The surface this binder covers is a largely hydrophobic patch on the LWR-salt protein from Haloferacales, where strands, loops and a little helix meet.

Here is the target: MDSGYIFRVEFRLSPAIGSVEPHRFKTVYRHPLVAPPKDGWLFFRDWLWHGELTDRAQFRPIVSDALGVTVTNVQFSEVVISQPELECLDVAIENNLNKFGPDTSTAVRHAHLGSSIRVVDKA

And here is our starting minibinder, 87 residues long: SEEEELEEEEENIREIIKAGKKYKFSKSEIRVLKPTIIYYLDKNYPKGDKELIEEAIEFLEENYPDYLDEKDKKILKRVKKYLKKAQ

Here is the predicted structure of the unmutated complex.
Amino acid sequence: MDSGYIFRVEFRLSPAIGSVEPHRFKTVYRHPLVAPPKDGWLFFRDWLWHGELTDRAQFRPIVSDALGVTVTNVQFSEVVISQPELECLDVAIENNLNKFGPDTSTAVRHAHLGSSIRVVDKA
Amino acid sequence: SEEEELEEEEENIREIIKAGKKYKFSKSEIRVLKPTIIYYLDKNYPKGDKELIEEAIEFLEENYPDYLDEKDKKILKRVKKYLKKAQ
Repeated sequence: MDSGYIFRVEFRLSPAIGSVEPHRFKTVYRHPLVAPPKDGWLFFRDWLWHGELTDRAQFRPIVSDALGVTVTNVQFSEVVISQPELECLDVAIENNLNKFGPDTSTAVRHAHLGSSIRVVDKA
Repeated sequence: SEEEELEEEEENIREIIKAGKKYKFSKSEIRVLKPTIIYYLDKNYPKGDKELIEEAIEFLEENYPDYLDEKDKKILKRVKKYLKKAQ
């Protein structure tokens, strides 16, 4: 399983012709887990609080553009991360605590991600 | 619960396959739906509904083989191998 921020997404297919049928489906959108200090590594700080999107309305069109379909709903599910990636993230948070409120890397992760972290084996 | 999440995920997969039997998905639609099905298979093949898993594999291979990359094919091969041993 590839690492990343996993979102549950609802989207529409093409409109039904000649009938009214619900053509709403669910999928998973994986947003990249960017290794610190590359641009985008602070995604969790900027978009998530207590394991939820801080601004679904702003994020929804981003997902819609990435997937190429009309997204109607988006919810954060979990971050999938390998143990080495998590260790790298913790070191980066610890070295940049002034960019966060809490005073430890564990507290920072909990503030933004809650308990929504799934550690997986690397490939 | 894990059982409730699996049931919801399987119902979504059943609805995708049902829709796919009624009309042909566009290129953009299958690019979203193929990873959805592959994710389900990779995650759930030991615990999930065996008949649904077999149907999902058949659906992808018969209708959208050109959208299966090398990673997808490895997953499908692994799942098929598991299903044969579980007979």

Every structure and every effect on binding you will meet is computed, not measured. We compare each candidate with the reference, the best design so far. Replacements are always in the binder.

We begin with E15->N and I16->L in helix 1. The starting design has no reliable placement, so their earlier contacts are unknown. According to the prediction, the pair makes the binder far better at holding the target, and this becomes the reference. Both new residues rest against target F25, and N15 also reaches target P22. Shedding a charge and reshaping a hydrophobic side chain may both suit that aromatic ring.

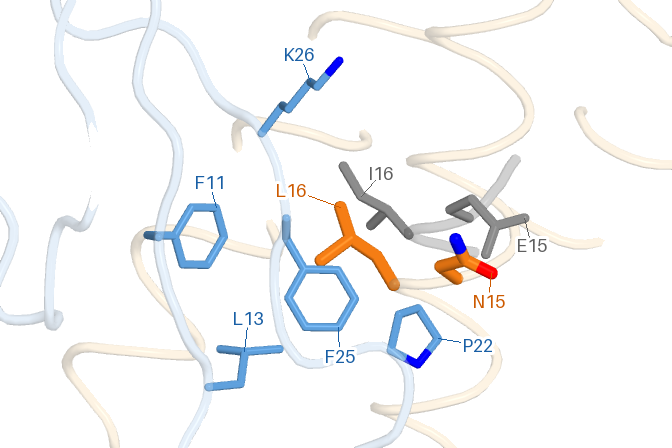
E15->N and I16->L near target P22 and F25, with old side chains gray, new ones orange and target residues blue. These views use one predicted model apiece and draw its polar contacts as dashes; the text goes by what most predictions agree on, which may be fewer bonds.

Next come K24->P and S28->K. Loop residue K24 grazes target P15 and A16; S28, in helix 2, hydrogen-bonds to the backbone of target G68. With these replacements, predicted binding weakens sharply. P24 makes no lasting contact, the hydrogen bond disappears, and the binder's loop loses some grip. Lysine may be too long to replace serine here.

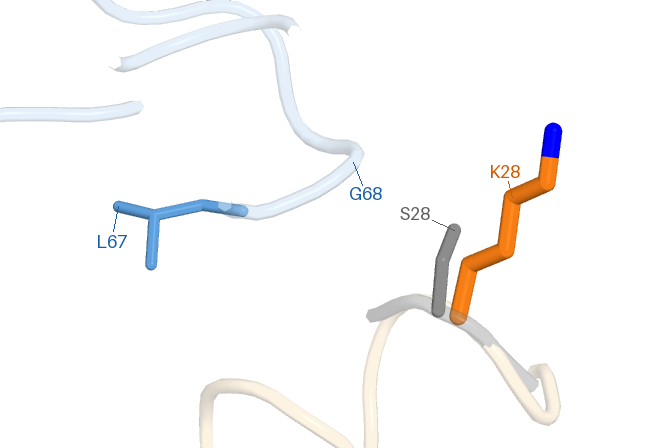
S28->K beside target L67 and G68.

Now take Y23->F and E29->L. Y23 lies along target P15 and G18 through V20, bonding to the S19 backbone. E29 touches target L13 and V69 and bonds to the S14 backbone. In this variant, modelled recognition is far poorer, with no dependable placement. Both replacements remove hydrogen-bonding groups, a possible cause.

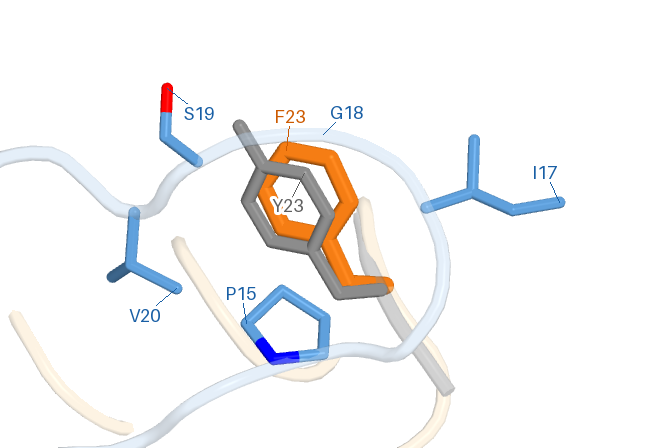
Y23->F, laid onto the earlier pose, near target P15, G18, S19 and V20.

Consider L16->I and V32->F. L16 touches target F25, while V32 nestles among target F11, T27, L67 and V69. Think of this as a large predicted downgrade to binding. No convincing complex forms, perhaps because phenylalanine overfills the space valine occupies.

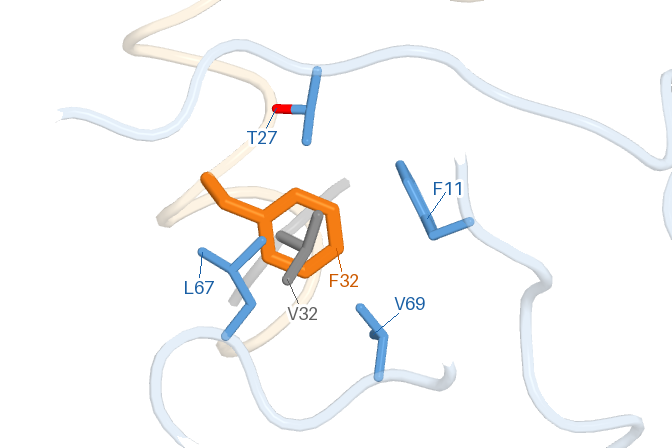
V32->F among target F11, T27, L67 and V69.

Y23->W and E29->T revisit the residues bonded to the backbone of target S19 and S14. The modelled interface afterward is plausibly much less stable, and its arrangement is uncertain. Tryptophan is bulkier than tyrosine and threonine shorter than glutamate, so either could spoil the fit.

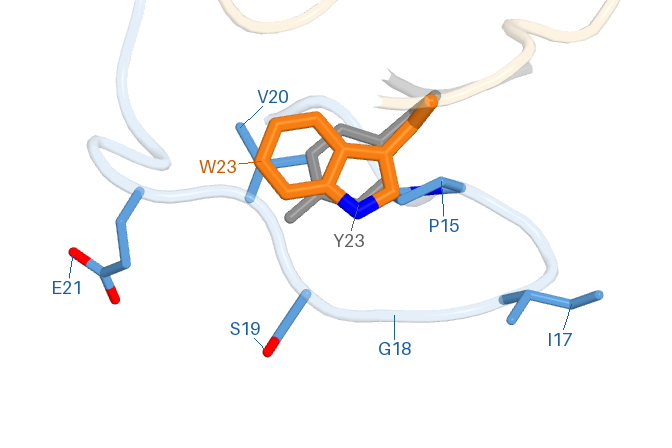
Y23->W, laid onto the earlier pose, near target P15 and I17 through E21.

We pair L16->I with S28->N, at the contacts to target F25 and G68. According to the prediction, this candidate is worse at holding the target. Both contacts survive, hydrogen bond included, but the binder shifts and Y23 loses its bond to target S19. Altered side-chain shapes may be nudging the whole interface.

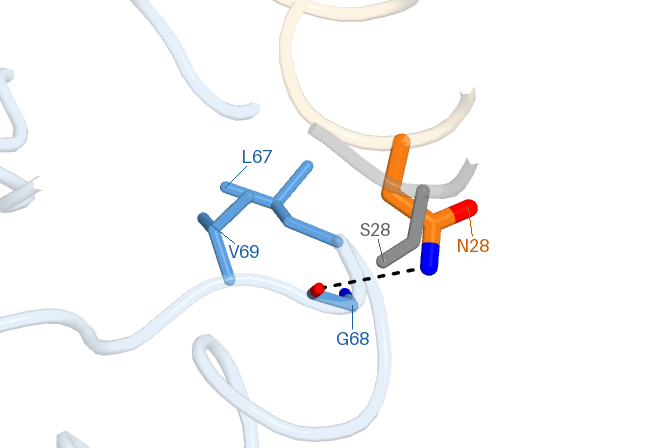
S28->N beside target L67, G68 and V69.

Next are N15->F and T36->H. N15 meets target P22 and F25; T36, in helix 2, hydrogen-bonds to target T27. With these replacements, expected binding weakens greatly, and the binder finds no trustworthy position. Either ring may crowd a site that held a small polar residue.

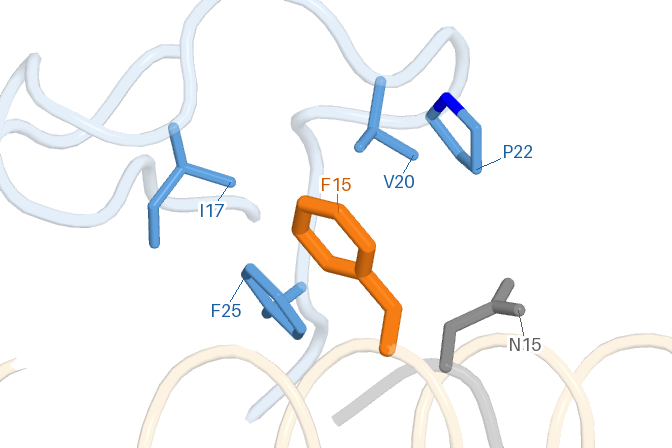
N15->F near target I17, V20, P22 and F25.

S28->N and E29->N change the neighbors that bond to target G68 and S14. In this variant, predicted recognition is far poorer. Both hydrogen bonds vanish, though N29 still touches target L13, and binder K43 approaches the similarly charged target R8. The lost bonds and that repulsion could both contribute.

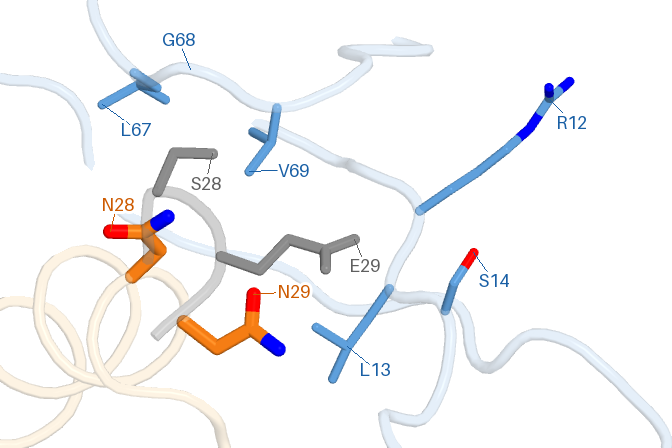
S28->N and E29->N near target L13, S14 and G68.

Now K24->P accompanies V32->T, changing the lysine skimming target P15 and the valine among target F11, T27, L67 and V69. Think of this as a computed downgrade. T32 gains a hydrogen bond to the target L67 backbone, but binder F25 loses target P15 and V20. The bond may not repay burying a hydroxyl in greasy surroundings.

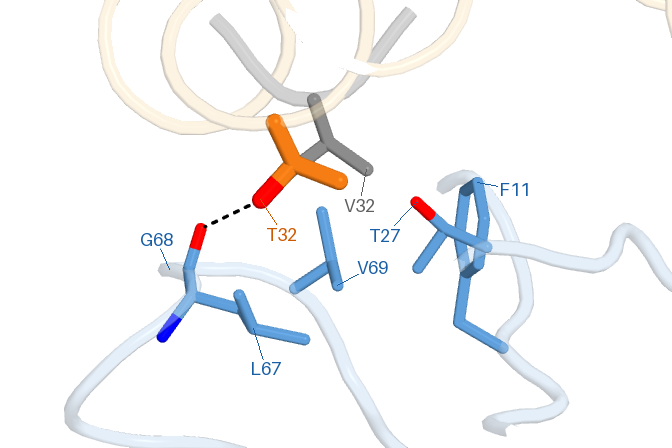
V32->T among target F11, T27, L67 and V69.

Take N15->V and F25->S. N15 touches target P22 and F25, while the binder's own F25 covers target L13, P15 and V20. The predicted interface is plausibly much less stable. V15 retains only target F25, and S25 makes no sustained contact. Serine probably cannot replace the ring's hydrophobic surface.

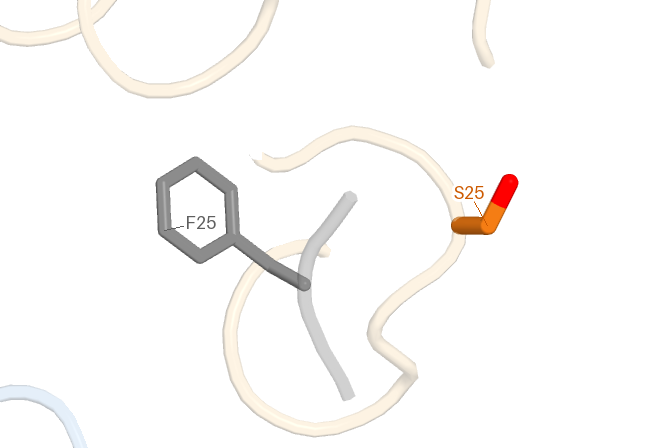
F25->S, with the old binder laid onto the new pose and no target residue close enough to draw.

We combine K24->P with L33->I. K24 brushes target P15 and A16; L33, in helix 2, only skims target L13. According to the prediction, this binder is better at holding the target, and it becomes the reference. I33 now presses against target F11. P24 has no persistent contact, and Y23 trades target G18 and S19, hydrogen bond and all, for L13. Isoleucine's branching may fit better and proline may stiffen the loop, but we cannot divide the credit.

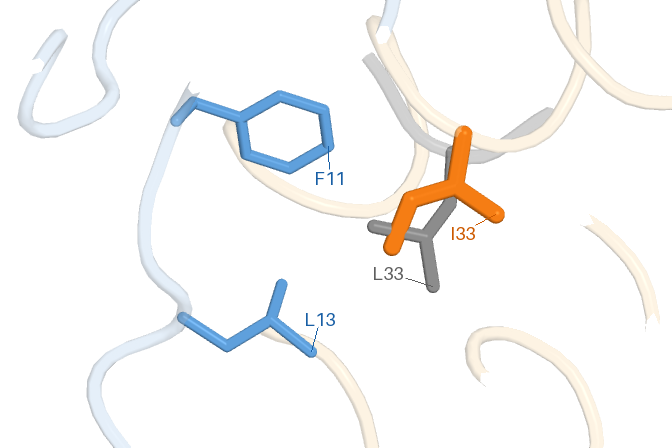
L33->I near target F11 and L13.

E54->L, in helix 3, and D69->T, in a loop, replace residues without regular target contact. With them, predicted binding holds steady, and the reference stays. Neither new residue engages the target, which probably explains it.

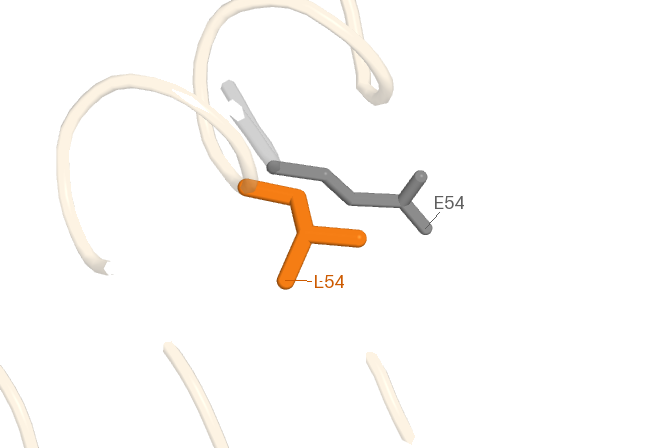
E54->L, with no target residue close enough to draw.

E58->K and L76->I, in helices 3 and 4, also start without lasting contacts. In this variant, modelled recognition is essentially intact, and we keep the reference. Binder A19 picks up target V20, but the replacements themselves stay clear, apparently too remote to matter.

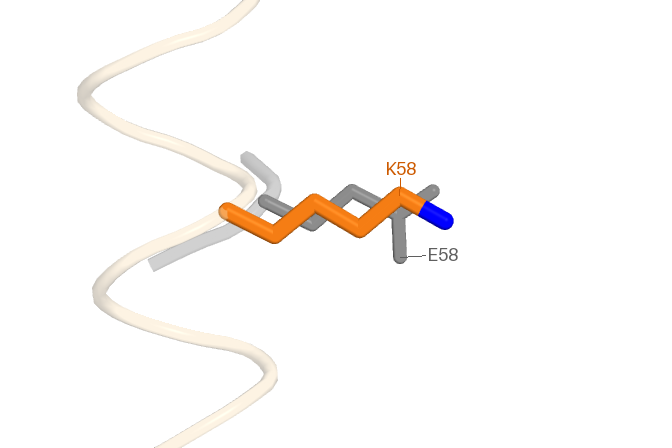
E58->K, with no target residue near enough to show.

Now consider S28->T and I33->Y, at the contacts to target G68 and F11. Think of these as a major predicted downgrade, leaving the binder's placement unresolved. Both add bulk, which this face of helix 2 may have no room for.

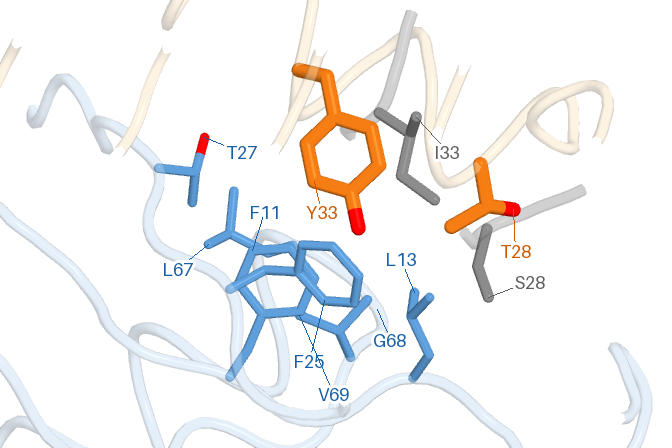
S28->T and I33->Y near target F11, L13 and G68.

Next are L16->E and Y23->F. L16 touches target F25, and Y23 now touches target L13 and P15. The computed interface is plausibly less stable. E16 stays against target F25, while F23 moves to target I17 and V20. A charge beside an aromatic face may be costly, as may the displaced ring.

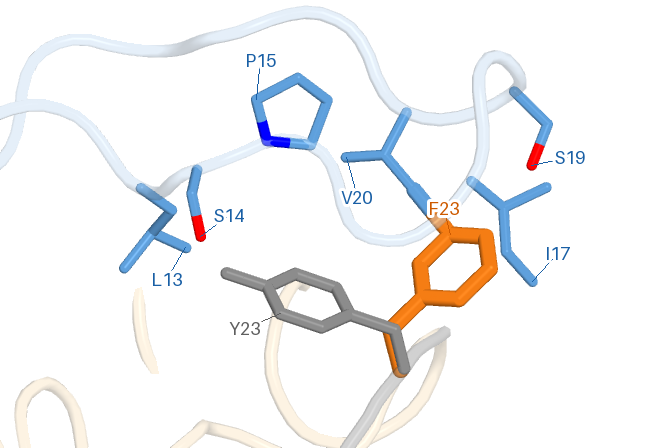
Y23->F near target L13, P15, I17 and V20.

We turn to N12->A and L16->F in helix 1. N12 hydrogen-bonds to the target K26 backbone, and L16 meets target F25. According to the prediction, this candidate holds the target far worse. F16 additionally reaches target F11, but A12 cannot make the bond, and binder S28 loses some contact with target G68. Extra hydrophobic contact seemingly fails to compensate.

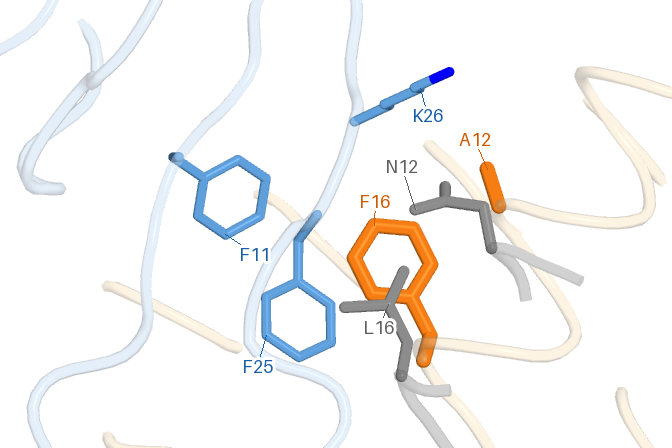
N12->A and L16->F near target F11, F25 and K26.

With N15->S and E29->L, we alter a contact to target F25 and the glutamate touching target L13 and bonding to S14. Predicted binding weakens severely, with no credible docking. Leucine cannot make glutamate's bond, a loss that may matter, though the shorter serine could contribute.

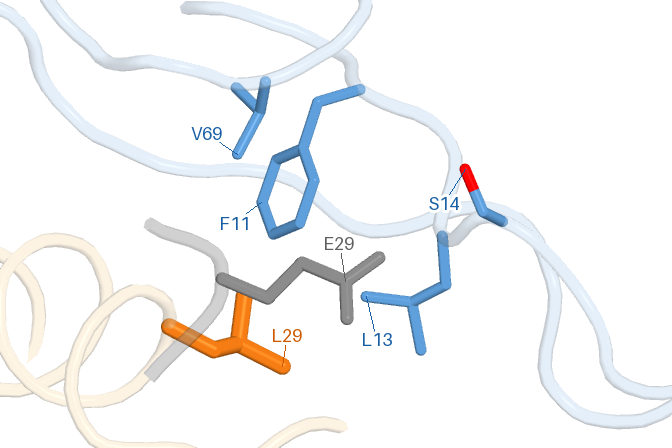
E29->L near target F11, L13, S14 and V69.

K22->F changes a helix 1 residue with no stable contact, and I33->L changes the one against target F11. In this variant, computed recognition is far poorer and the placement doubtful. Earlier references dock with L33, so the contacts alone do not explain this.

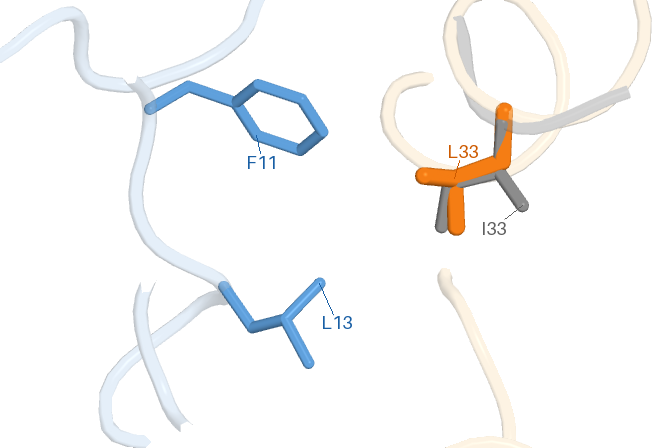
I33->L near target F11 and L13.

Then we have L16->I, at target F25, and R31->N, a helix 2 position without consistent contact. Think of this as a predicted downgrade. I16 still meets target F25, N31 stays clear, and binder K18 and A19 gain contacts. Nothing there explains the loss, although every return to I16 accompanies a poorer prediction.

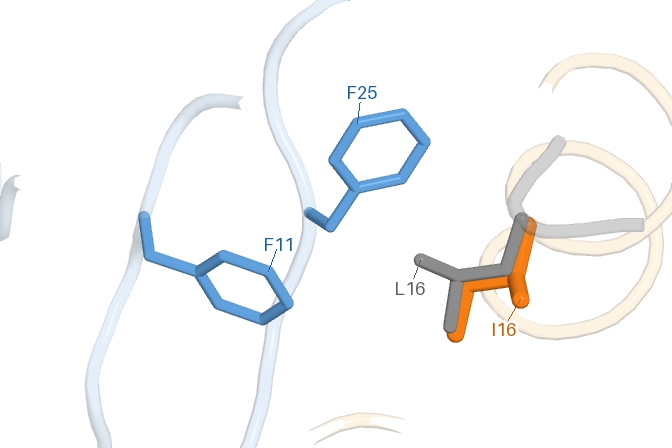
L16->I near target F11 and F25.

Our best design therefore carries E15->N, I16->L, K24->P and L33->I. Its interface is confidently modelled, and it is predicted to bind far better than the start.

Here is its sequence: SEEEELEEEEENIRNLIKAGKKYPFSKSEIRVIKPTIIYYLDKNYPKGDKELIEEAIEFLEENYPDYLDEKDKKILKRVKKYLKKAQ

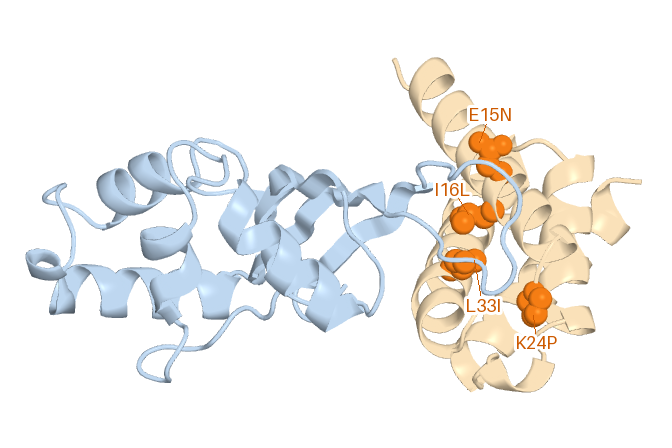
The final complex, target pale blue and binder pale orange, with side chains that differ from the start as orange spheres.

So what does this target want? Because replacements come in pairs, individual preferences are inferences. The predictions favor compact hydrophobic side chains at the center: binder L16 against target F25, V32 among target F11, T27, L67 and V69, and I33 against target F11. They favor aromatic binder residues Y23 and F25 over target L13, with proline between them.

Around that center, they favor binder N15 beside target F25 and polar groups of the right reach: binder N12, S28 and E29 bonding to the backbone of target K26, G68 and S14, and binder T36 bonding to target T27.

They argue against extra bulk on the contact face of helix 2, against a charge at binder position 16 or a hydroxyl at 32, and against giving up those hydrogen bonds. The replacements tried away from the interface, in and between helices 3 and 4, bring no predicted gain.